This notebook follows a small protein binder, 71 residues long, against a bacterial enzyme: a squalene/phytoene synthase family protein from Betaproteobacteria. Every structure and every binding outcome below is the output of a prediction model; none of it has been measured in a laboratory.

Target sequence: DKMGLALQLTNIIRDVGEDARQGRIYLPIEEMQKFDVPANVIMQCKPTDNFAKLMQFQVDRARETYREAMLLLPAADKKSQKVGLIMSAIYYALLNEIDRDGAQNVLTYKIAIPSPRKKRIALKTWLFGFKP

Starting binder sequence: GDMTEEEARRNRRIFEELQEKYAGREDLEVEMEVGEDFDGDRVSAFFLKRNGQDIFATADVDEFRRYVEAQ

Predicted complex (target, then binder):
Amino acid sequence: DKMGLALQLTNIIRDVGEDARQGRIYLPIEEMQKFDVPANVIMQCKPTDNFAKLMQFQVDRARETYREAMLLLPAADKKSQKVGLIMSAIYYALLNEIDRDGAQNVLTYKIAIPSPRKKRIALKTWLFGFKP
Amino acid sequence: GDMTEEEARRNRRIFEELQEKYAGREDLEVEMEVGEDFDGDRVSAFFLKRNGQDIFATADVDEFRRYVEAQ
């Protein structure tokens, strides 16, 4: 479903650098080619301007995927899926923080949401719903 | 359940007292959010930040006051 895709895209973005150090790239090869980002840029942790543009594209698509998922989610399911929506809201906050920090930085380090921030998000989502 | 008008006034009064009491503490920021839940019931949430970082969240104004005053 669309929400599962949004979560997967967020994980891929967060983990680009860590995956590369394990010899793996999960970004689509066609998109790397489109933005002129060869694999060695990622494997050697060299965040070029083209890599930054590629990652901005990934972030923008992930953000839109969250919005599409919520638009497609029936109102009755929003109430019954509150726990899943909490996870979604936390990952969406992570995506926003990656964007704010500079998405190319995922090559160098992983961003995490501190536990008290996760609790704020969980309370807000439980009470008010997830609104990307 | 939906929050009564008396509960809403009490929540806001207590929150505003905390906001005023701790206005001189530049390291602390108190926040209140009021909205409707999935059933349309009016609810409040209270948040405390220290140096820009979230440290506490609750829907219970009395728990919130106790926590803030312990800081």

The starting design lays a three-stranded sheet and nearby loops against target helices rich in lysine and arginine, with a greasy patch at Leu127 and Phe128. On strand 1, binder Glu31 pairs with target Arg120, and Glu33 pairs with Lys124 while lying against Phe128. In the loop that follows, Phe38 rests on Lys78, Lys79, Lys82 and Gly129, and Asp39 pairs with Lys79. On strand 2, Val43 and Ala45 cover the greasy patch, Phe47 lies over Arg120 and Lys124, and Lys49 sits close to Arg120. On strand 3, Asp54 forms salt bridges with Arg117 and Arg120, and Ala57 rests on Arg120.

## D54N with T58V

Two strand 3 replacements come together. Asp54 holds Arg117 and Arg120 through salt bridges; Thr58 only grazes target Leu123. The predicted effect is strongly negative, and the working design stays as it is. The model no longer places either new side chain reliably. Asn54 has no charge to offer two arginines, which may explain much of the loss, though V58 arrives with it and the two are not separated.

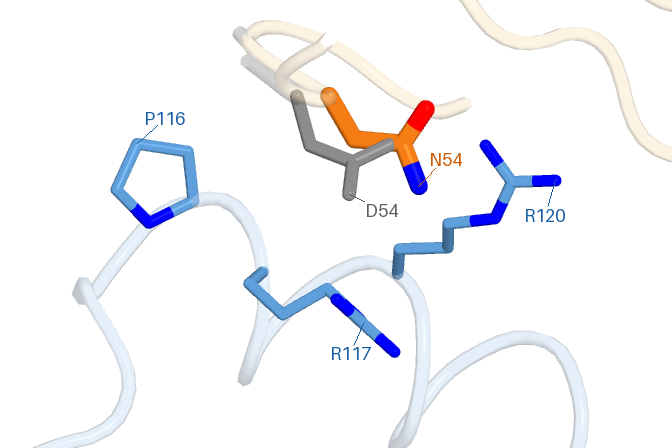
Close-up of D54N laid onto the earlier design's pose, with the old side chain gray, the new one orange, and target residues Pro116, Arg117 and Arg120 blue. The close-ups each come from a single predicted structure, whose polar contacts are dashed; only those that persist from model to model count as bonds in the text.

## E31N with A45G

Glu31 on strand 1 pairs with target Arg120, and Ala45 on strand 2 touches Phe128. Asparagine and glycine replace them. Together they are predicted to be very damaging, so neither is kept. Neither position has a dependable placement in the new model. One replacement removes a negative charge facing an arginine and the other trims a small greasy contact; which matters more is unresolved.

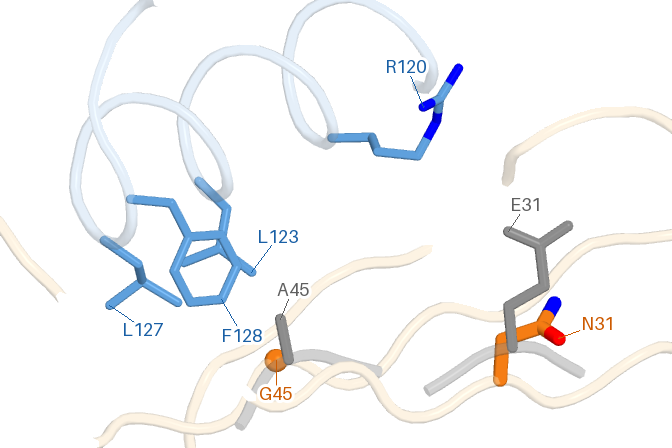
Close-up of E31N and A45G, with target residues Arg120, Leu123, Leu127 and Phe128.

## A57M

Ala57, on strand 3, rests its small side chain on target Arg120. Here a long, flexible methionine takes its place, alone. Predicted binding is greatly reduced, and alanine stays. Met57 still covers Arg120 and adds Leu123, while Glu33 gains a salt bridge with Arg120. Yet Asp54 loses its contact and salt bridge with Arg117. The larger side chain probably crowds this spot and disturbs its charged neighbor.

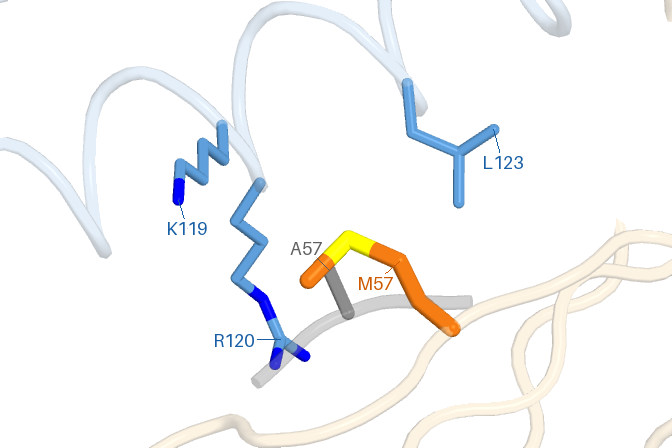
Close-up of A57M, with target residues Lys119, Arg120 and Leu123.

## F47Y

Phe47, in strand 2, lies over target Arg120 and Lys124. Tyrosine keeps the ring and adds a hydroxyl. This design is superior by the score, and Tyr47 enters the working design. The new residue remains on Arg120 but no longer rests on Lys124. An aromatic ring suits the flat, charged end of an arginine, and both residues supply one; the contacts themselves do not show why tyrosine comes out ahead.

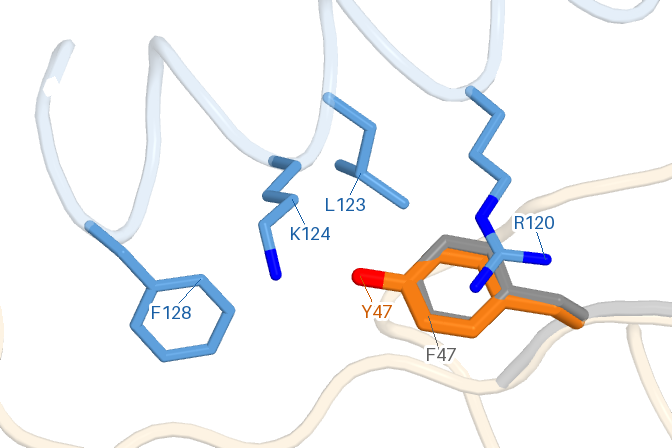
Close-up of F47Y, with target residues Arg120, Leu123, Lys124 and Phe128.

## T58A

Thr58 grazes target Leu123 from strand 3. Alanine shortens it and removes its hydroxyl. The replacement is predicted to be tolerated, with no real change either way, and threonine is retained. Ala58 has the same marginal contact with Leu123, so little seems to depend on the threonine's extra atoms.

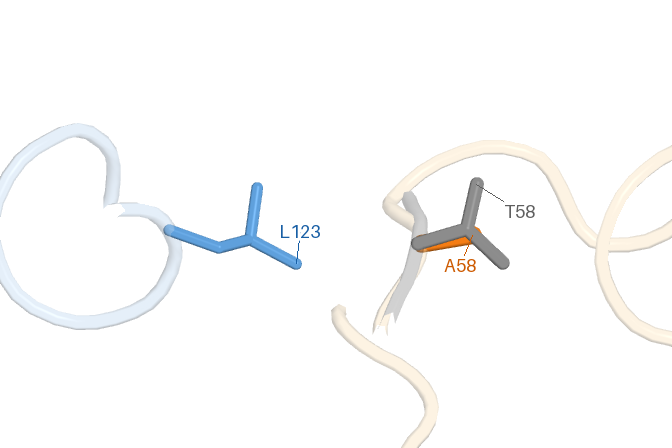
Close-up of T58A, with target residue Leu123.

## E31T with T58I

Glu31 again begins with its salt bridge to target Arg120, and Thr58 with its slight touch on Leu123. Threonine and isoleucine replace them. The pair is inferior to the working design and is dropped. Thr31 has no lasting contact with the target, and Ile58, despite its bulk, gains nothing firm on Leu123; Asp54 picks up a contact with Pro116. Loss of the negative charge at 31 is a plausible cause, but Ile58 could contribute.

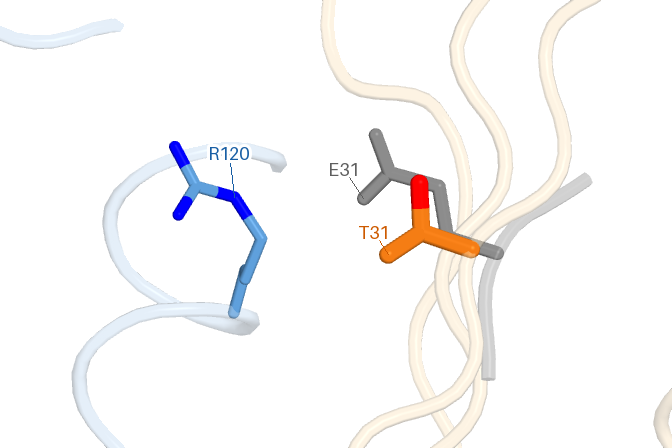
Close-up of E31T, with target residue Arg120.

## V43K with Y47F

Val43, on strand 2, covers target Phe128, and Tyr47 lies on Arg120. Lysine replaces the first, while the second returns to phenylalanine. Predicted binding is improved, and both replacements are carried forward. Lys43 now lies along Leu127, and Phe47 again covers both Arg120 and Lys124. The long carbon chain of a lysine can rest on a greasy residue while its charge reaches water, which may help here. The design does not show which replacement brings the gain.

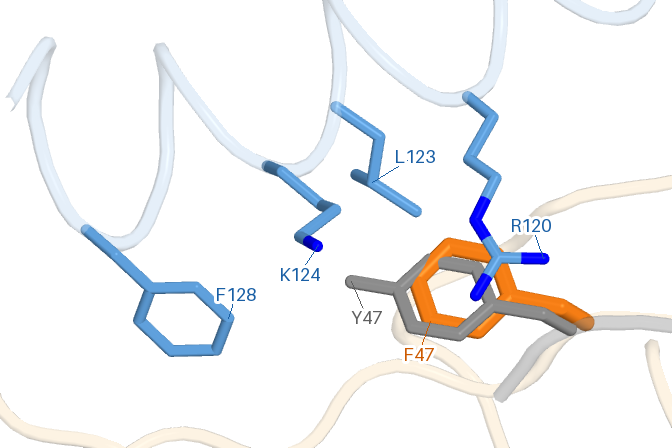
Close-up of Y47F, with target residues Arg120, Leu123, Lys124 and Phe128.

## G24D with F38E and K49E

Three replacements each introduce a negative charge. Gly24 sits in a loop with no lasting target contact. Phe38, also in a loop, lies on target Lys78, Lys79 and Gly129. Lys49, on strand 2, places its positive charge near that of Arg120. The set is predicted to improve binding, and all three replacements join the working design. Glu38 forms a salt bridge with Lys82 and still touches Lys79, and Glu49 pairs with Arg120, where like charges once met. Asp24 remains clear of the target. Better charge matching fits the result, though the three shares cannot be told apart.

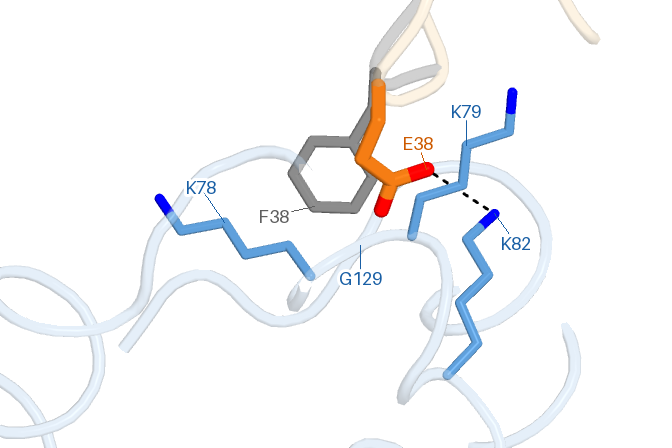
Close-up of F38E, with target residues Lys78, Lys79, Lys82 and Gly129.

## F47Y, in the new background

Phe47 covers target Arg120 and Lys124, and tyrosine is placed there once more, now beside Lys43, Glu38 and Glu49. Predicted binding is essentially unchanged, so phenylalanine stays. Tyr47 keeps Arg120 and gives up Lys124, while Glu33 gains a contact with Lys124. Either aromatic ring appears to serve in this setting.

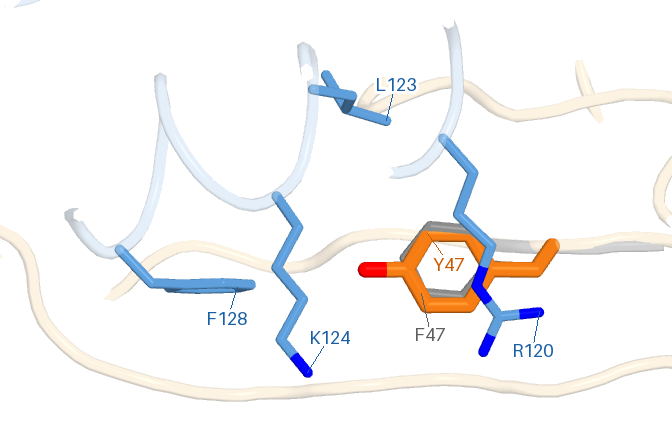
Close-up of F47Y, with target residues Arg120, Leu123, Lys124 and Phe128.

## E33L with D37A and K43H

Glu33 pairs with target Lys124 and lies against Phe128. Asp37, near the end of strand 1, just reaches Leu127, and Lys43 rests on Leu127. Leucine, alanine and histidine replace them. The predicted effect is heavily negative, and none is kept. Leu33 retains only a greasy contact with Lys124, and His43 spans Leu127 and Phe128. Elsewhere, Glu38 and Asp39 lose their salt bridges with Lys82 and Lys79. Removing two negative charges from a binder facing so many lysines is a likely factor, but the three replacements are not separated.

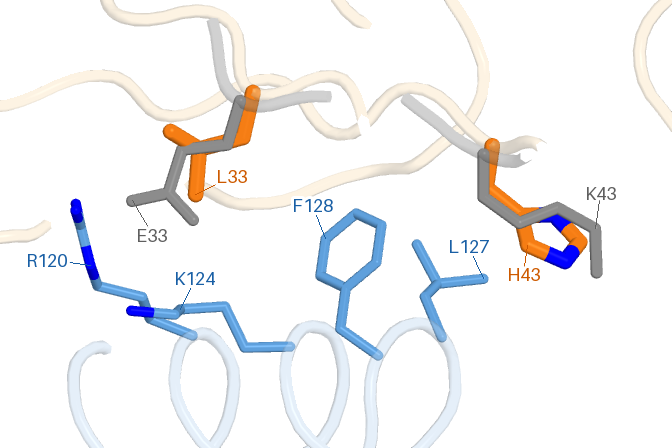
Close-up of E33L and K43H, with target residues Arg120, Lys124, Leu127 and Phe128.

## D54F with A57Q and T58Q

All three positions lie on strand 3. Asp54 contacts target Pro116 and pairs with Arg117 and Arg120; Ala57 rests on Arg120; Thr58 skims Leu123. Phenylalanine and two glutamines come in. This design is predicted to be severely damaging and is set aside. None of the three new side chains is placed with confidence. Phe54 cannot answer the arginines' charge, and Gln57 is much larger than alanine; either could contribute.

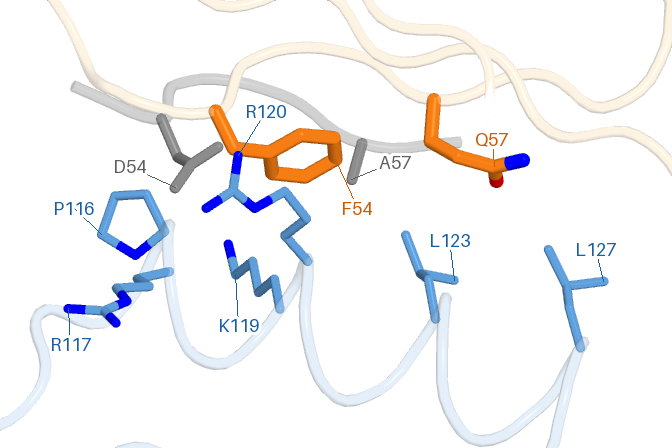
Close-up of D54F and A57Q, with target residues Pro116, Arg117, Lys119, Arg120, Leu123 and Leu127.

## E33Y

Glu33 is replaced alone, giving up a salt bridge with target Lys124 and a contact with Phe128 for whatever tyrosine can make. Predicted binding falls sharply, and glutamate stays. Tyr33 still covers both Lys124 and Phe128, and Lys43 gains Phe128 as well. Since contact is kept and only the charge pairing disappears, the missing negative charge is the likeliest reason.

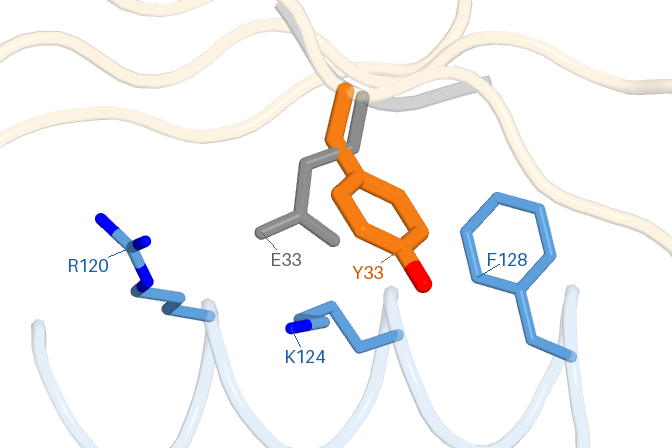
Close-up of E33Y, with target residues Arg120, Lys124 and Phe128.

## E33N with A59V

Glu33 starts from the same salt bridge and contact, and Ala59, in a loop, touches target Leu127. Asparagine and valine replace them. The pair is far inferior to the working design, which stands. Asn33 makes a hydrogen bond to Lys124 but leaves Phe128, Val59 reaches Leu123 as well as Leu127, and Ala57 loses Arg120. A neutral hydrogen bond is probably a weak substitute for a salt bridge here, although Val59 may share the blame.

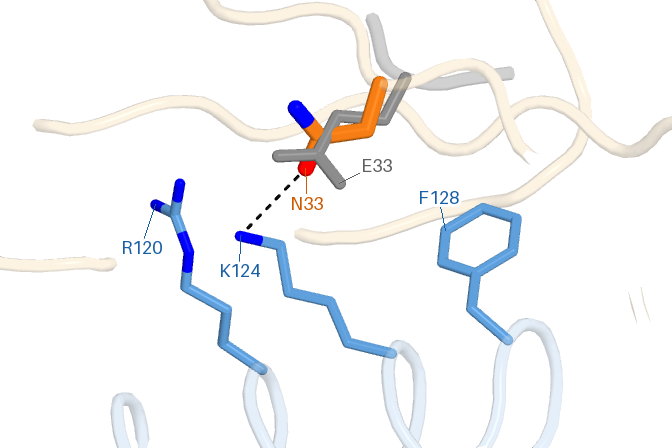
Close-up of E33N, with target residues Arg120, Lys124 and Phe128.

## E33Y with E38Q and A45V

Tyrosine returns at 33, joined by glutamine for Glu38, which pairs with target Lys82 and touches Lys79, and valine for Ala45, which rests on Phe128. The predicted effect is again strongly negative, and nothing is carried forward. No trustworthy placement emerges for any of the three. E33Y alone already brings a large predicted loss, so this design says little about Gln38 or Val45.

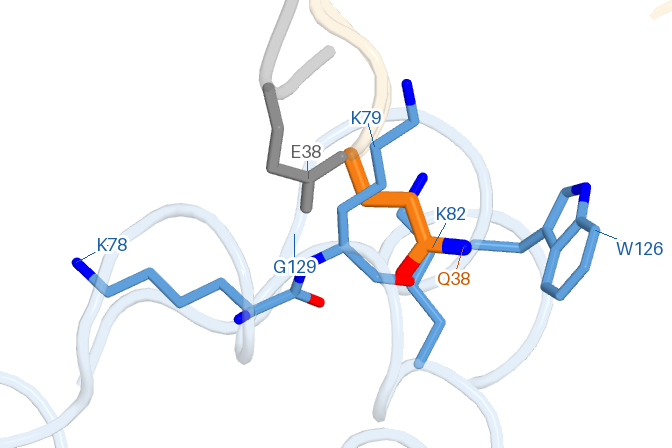
Close-up of E38Q laid onto the earlier design's pose, with target residues Lys78, Lys79, Lys82, Trp126 and Gly129.

## D54E

Asp54 touches target Pro116 and Arg117 and forms salt bridges with Arg117 and Arg120. Glutamate keeps the charge and adds one carbon to the side chain. Even so, the replacement is predicted to be highly damaging, and aspartate remains. Glu54 touches Pro116, Arg117 and Arg120 but pairs only with Arg120. The longer side chain seems to fit less well between the two arginines.

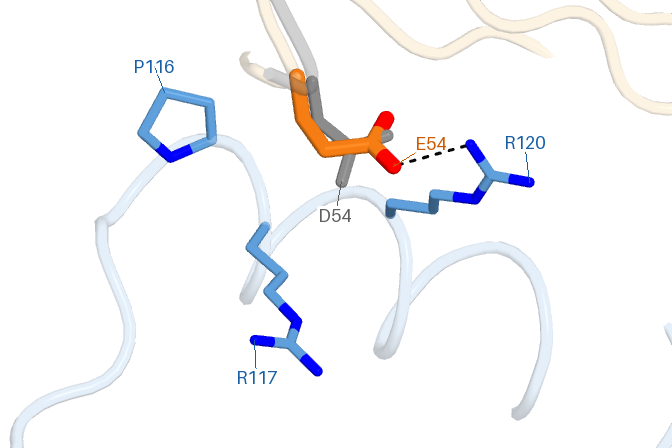
Close-up of D54E, with target residues Pro116, Arg117 and Arg120.

## F47N

Phe47 lies over target Arg120 and Lys124; a small, polar asparagine replaces it. The change is predicted to impair binding, and phenylalanine stays. Asn47 still touches Arg120 but not Lys124. Tyrosine also gives up Lys124 without a predicted penalty, so the loss of the aromatic ring is the better explanation.

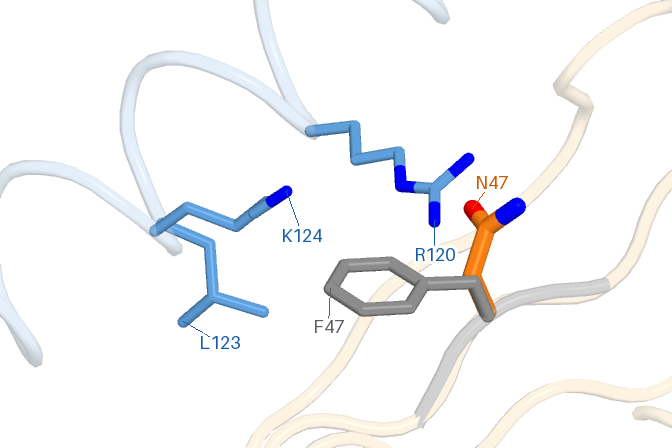
Close-up of F47N, with target residues Arg120, Leu123 and Lys124.

## V34A

Val34, on strand 1, only brushes target Phe128. Alanine trims it. Predicted binding holds level, and valine is kept. Ala34 has the same faint contact, while around it Lys43 gains Phe128, Ala45 gains Leu123 and Ala59 loses Leu127. The side chain at 34 appears to matter little.

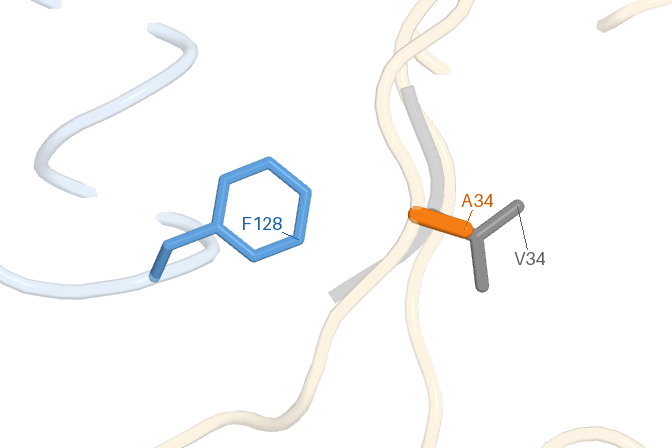
Close-up of V34A, with target residue Phe128.

## The overall best

The best design is the one that took in G24D, F38E and K49E. With V43K, it differs from the start at four positions, position 47 having returned to phenylalanine. It is predicted to bind far better than the starting design, with a confidently modelled interface.

Final binder sequence: GDMTEEEARRNRRIFEELQEKYADREDLEVEMEVGEDEDGDRKSAFFLERNGQDIFATADVDEFRRYVEAQ

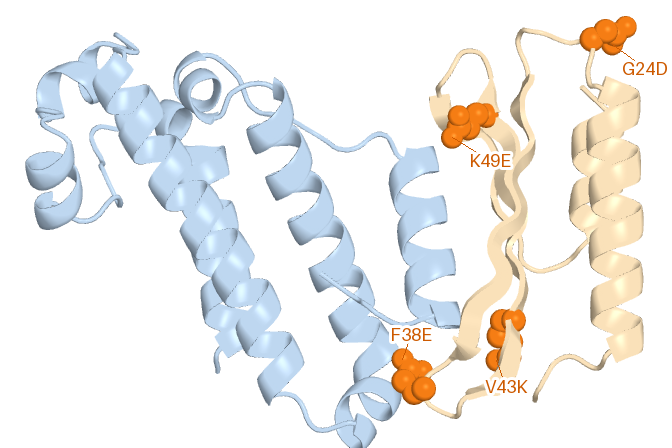
The whole final complex, target pale blue and binder pale orange, with the side chains that differ from the start as orange spheres.

## What this target wants from a binder

The predictions favor negative charge set precisely against the target's lysines and arginines. Asp54 is the clearest case: even glutamate is heavily penalized there, so length counts as well as charge. Position 33 wants glutamate, since tyrosine alone fails despite keeping its contacts. Glutamate at 31 also looks valuable, though it is only ever replaced alongside other residues. Glu38 and Glu49 suit Lys82 and Arg120, but their gain is shared with Asp24.

Position 47 needs an aromatic ring, phenylalanine or tyrosine, over Arg120. Position 57 needs a small side chain; methionine alone is costly. Lys43 over Leu127 arrives in an improved design, but its own share is unknown. Positions 34 and 58 accept alanine, so they offer little to gain or lose by trimming. What to avoid is neutralizing the acids that face Arg117, Arg120 and Lys124, or adding bulk beside them. The roles of 37, 45 and 59 remain open, because their replacements always come with others.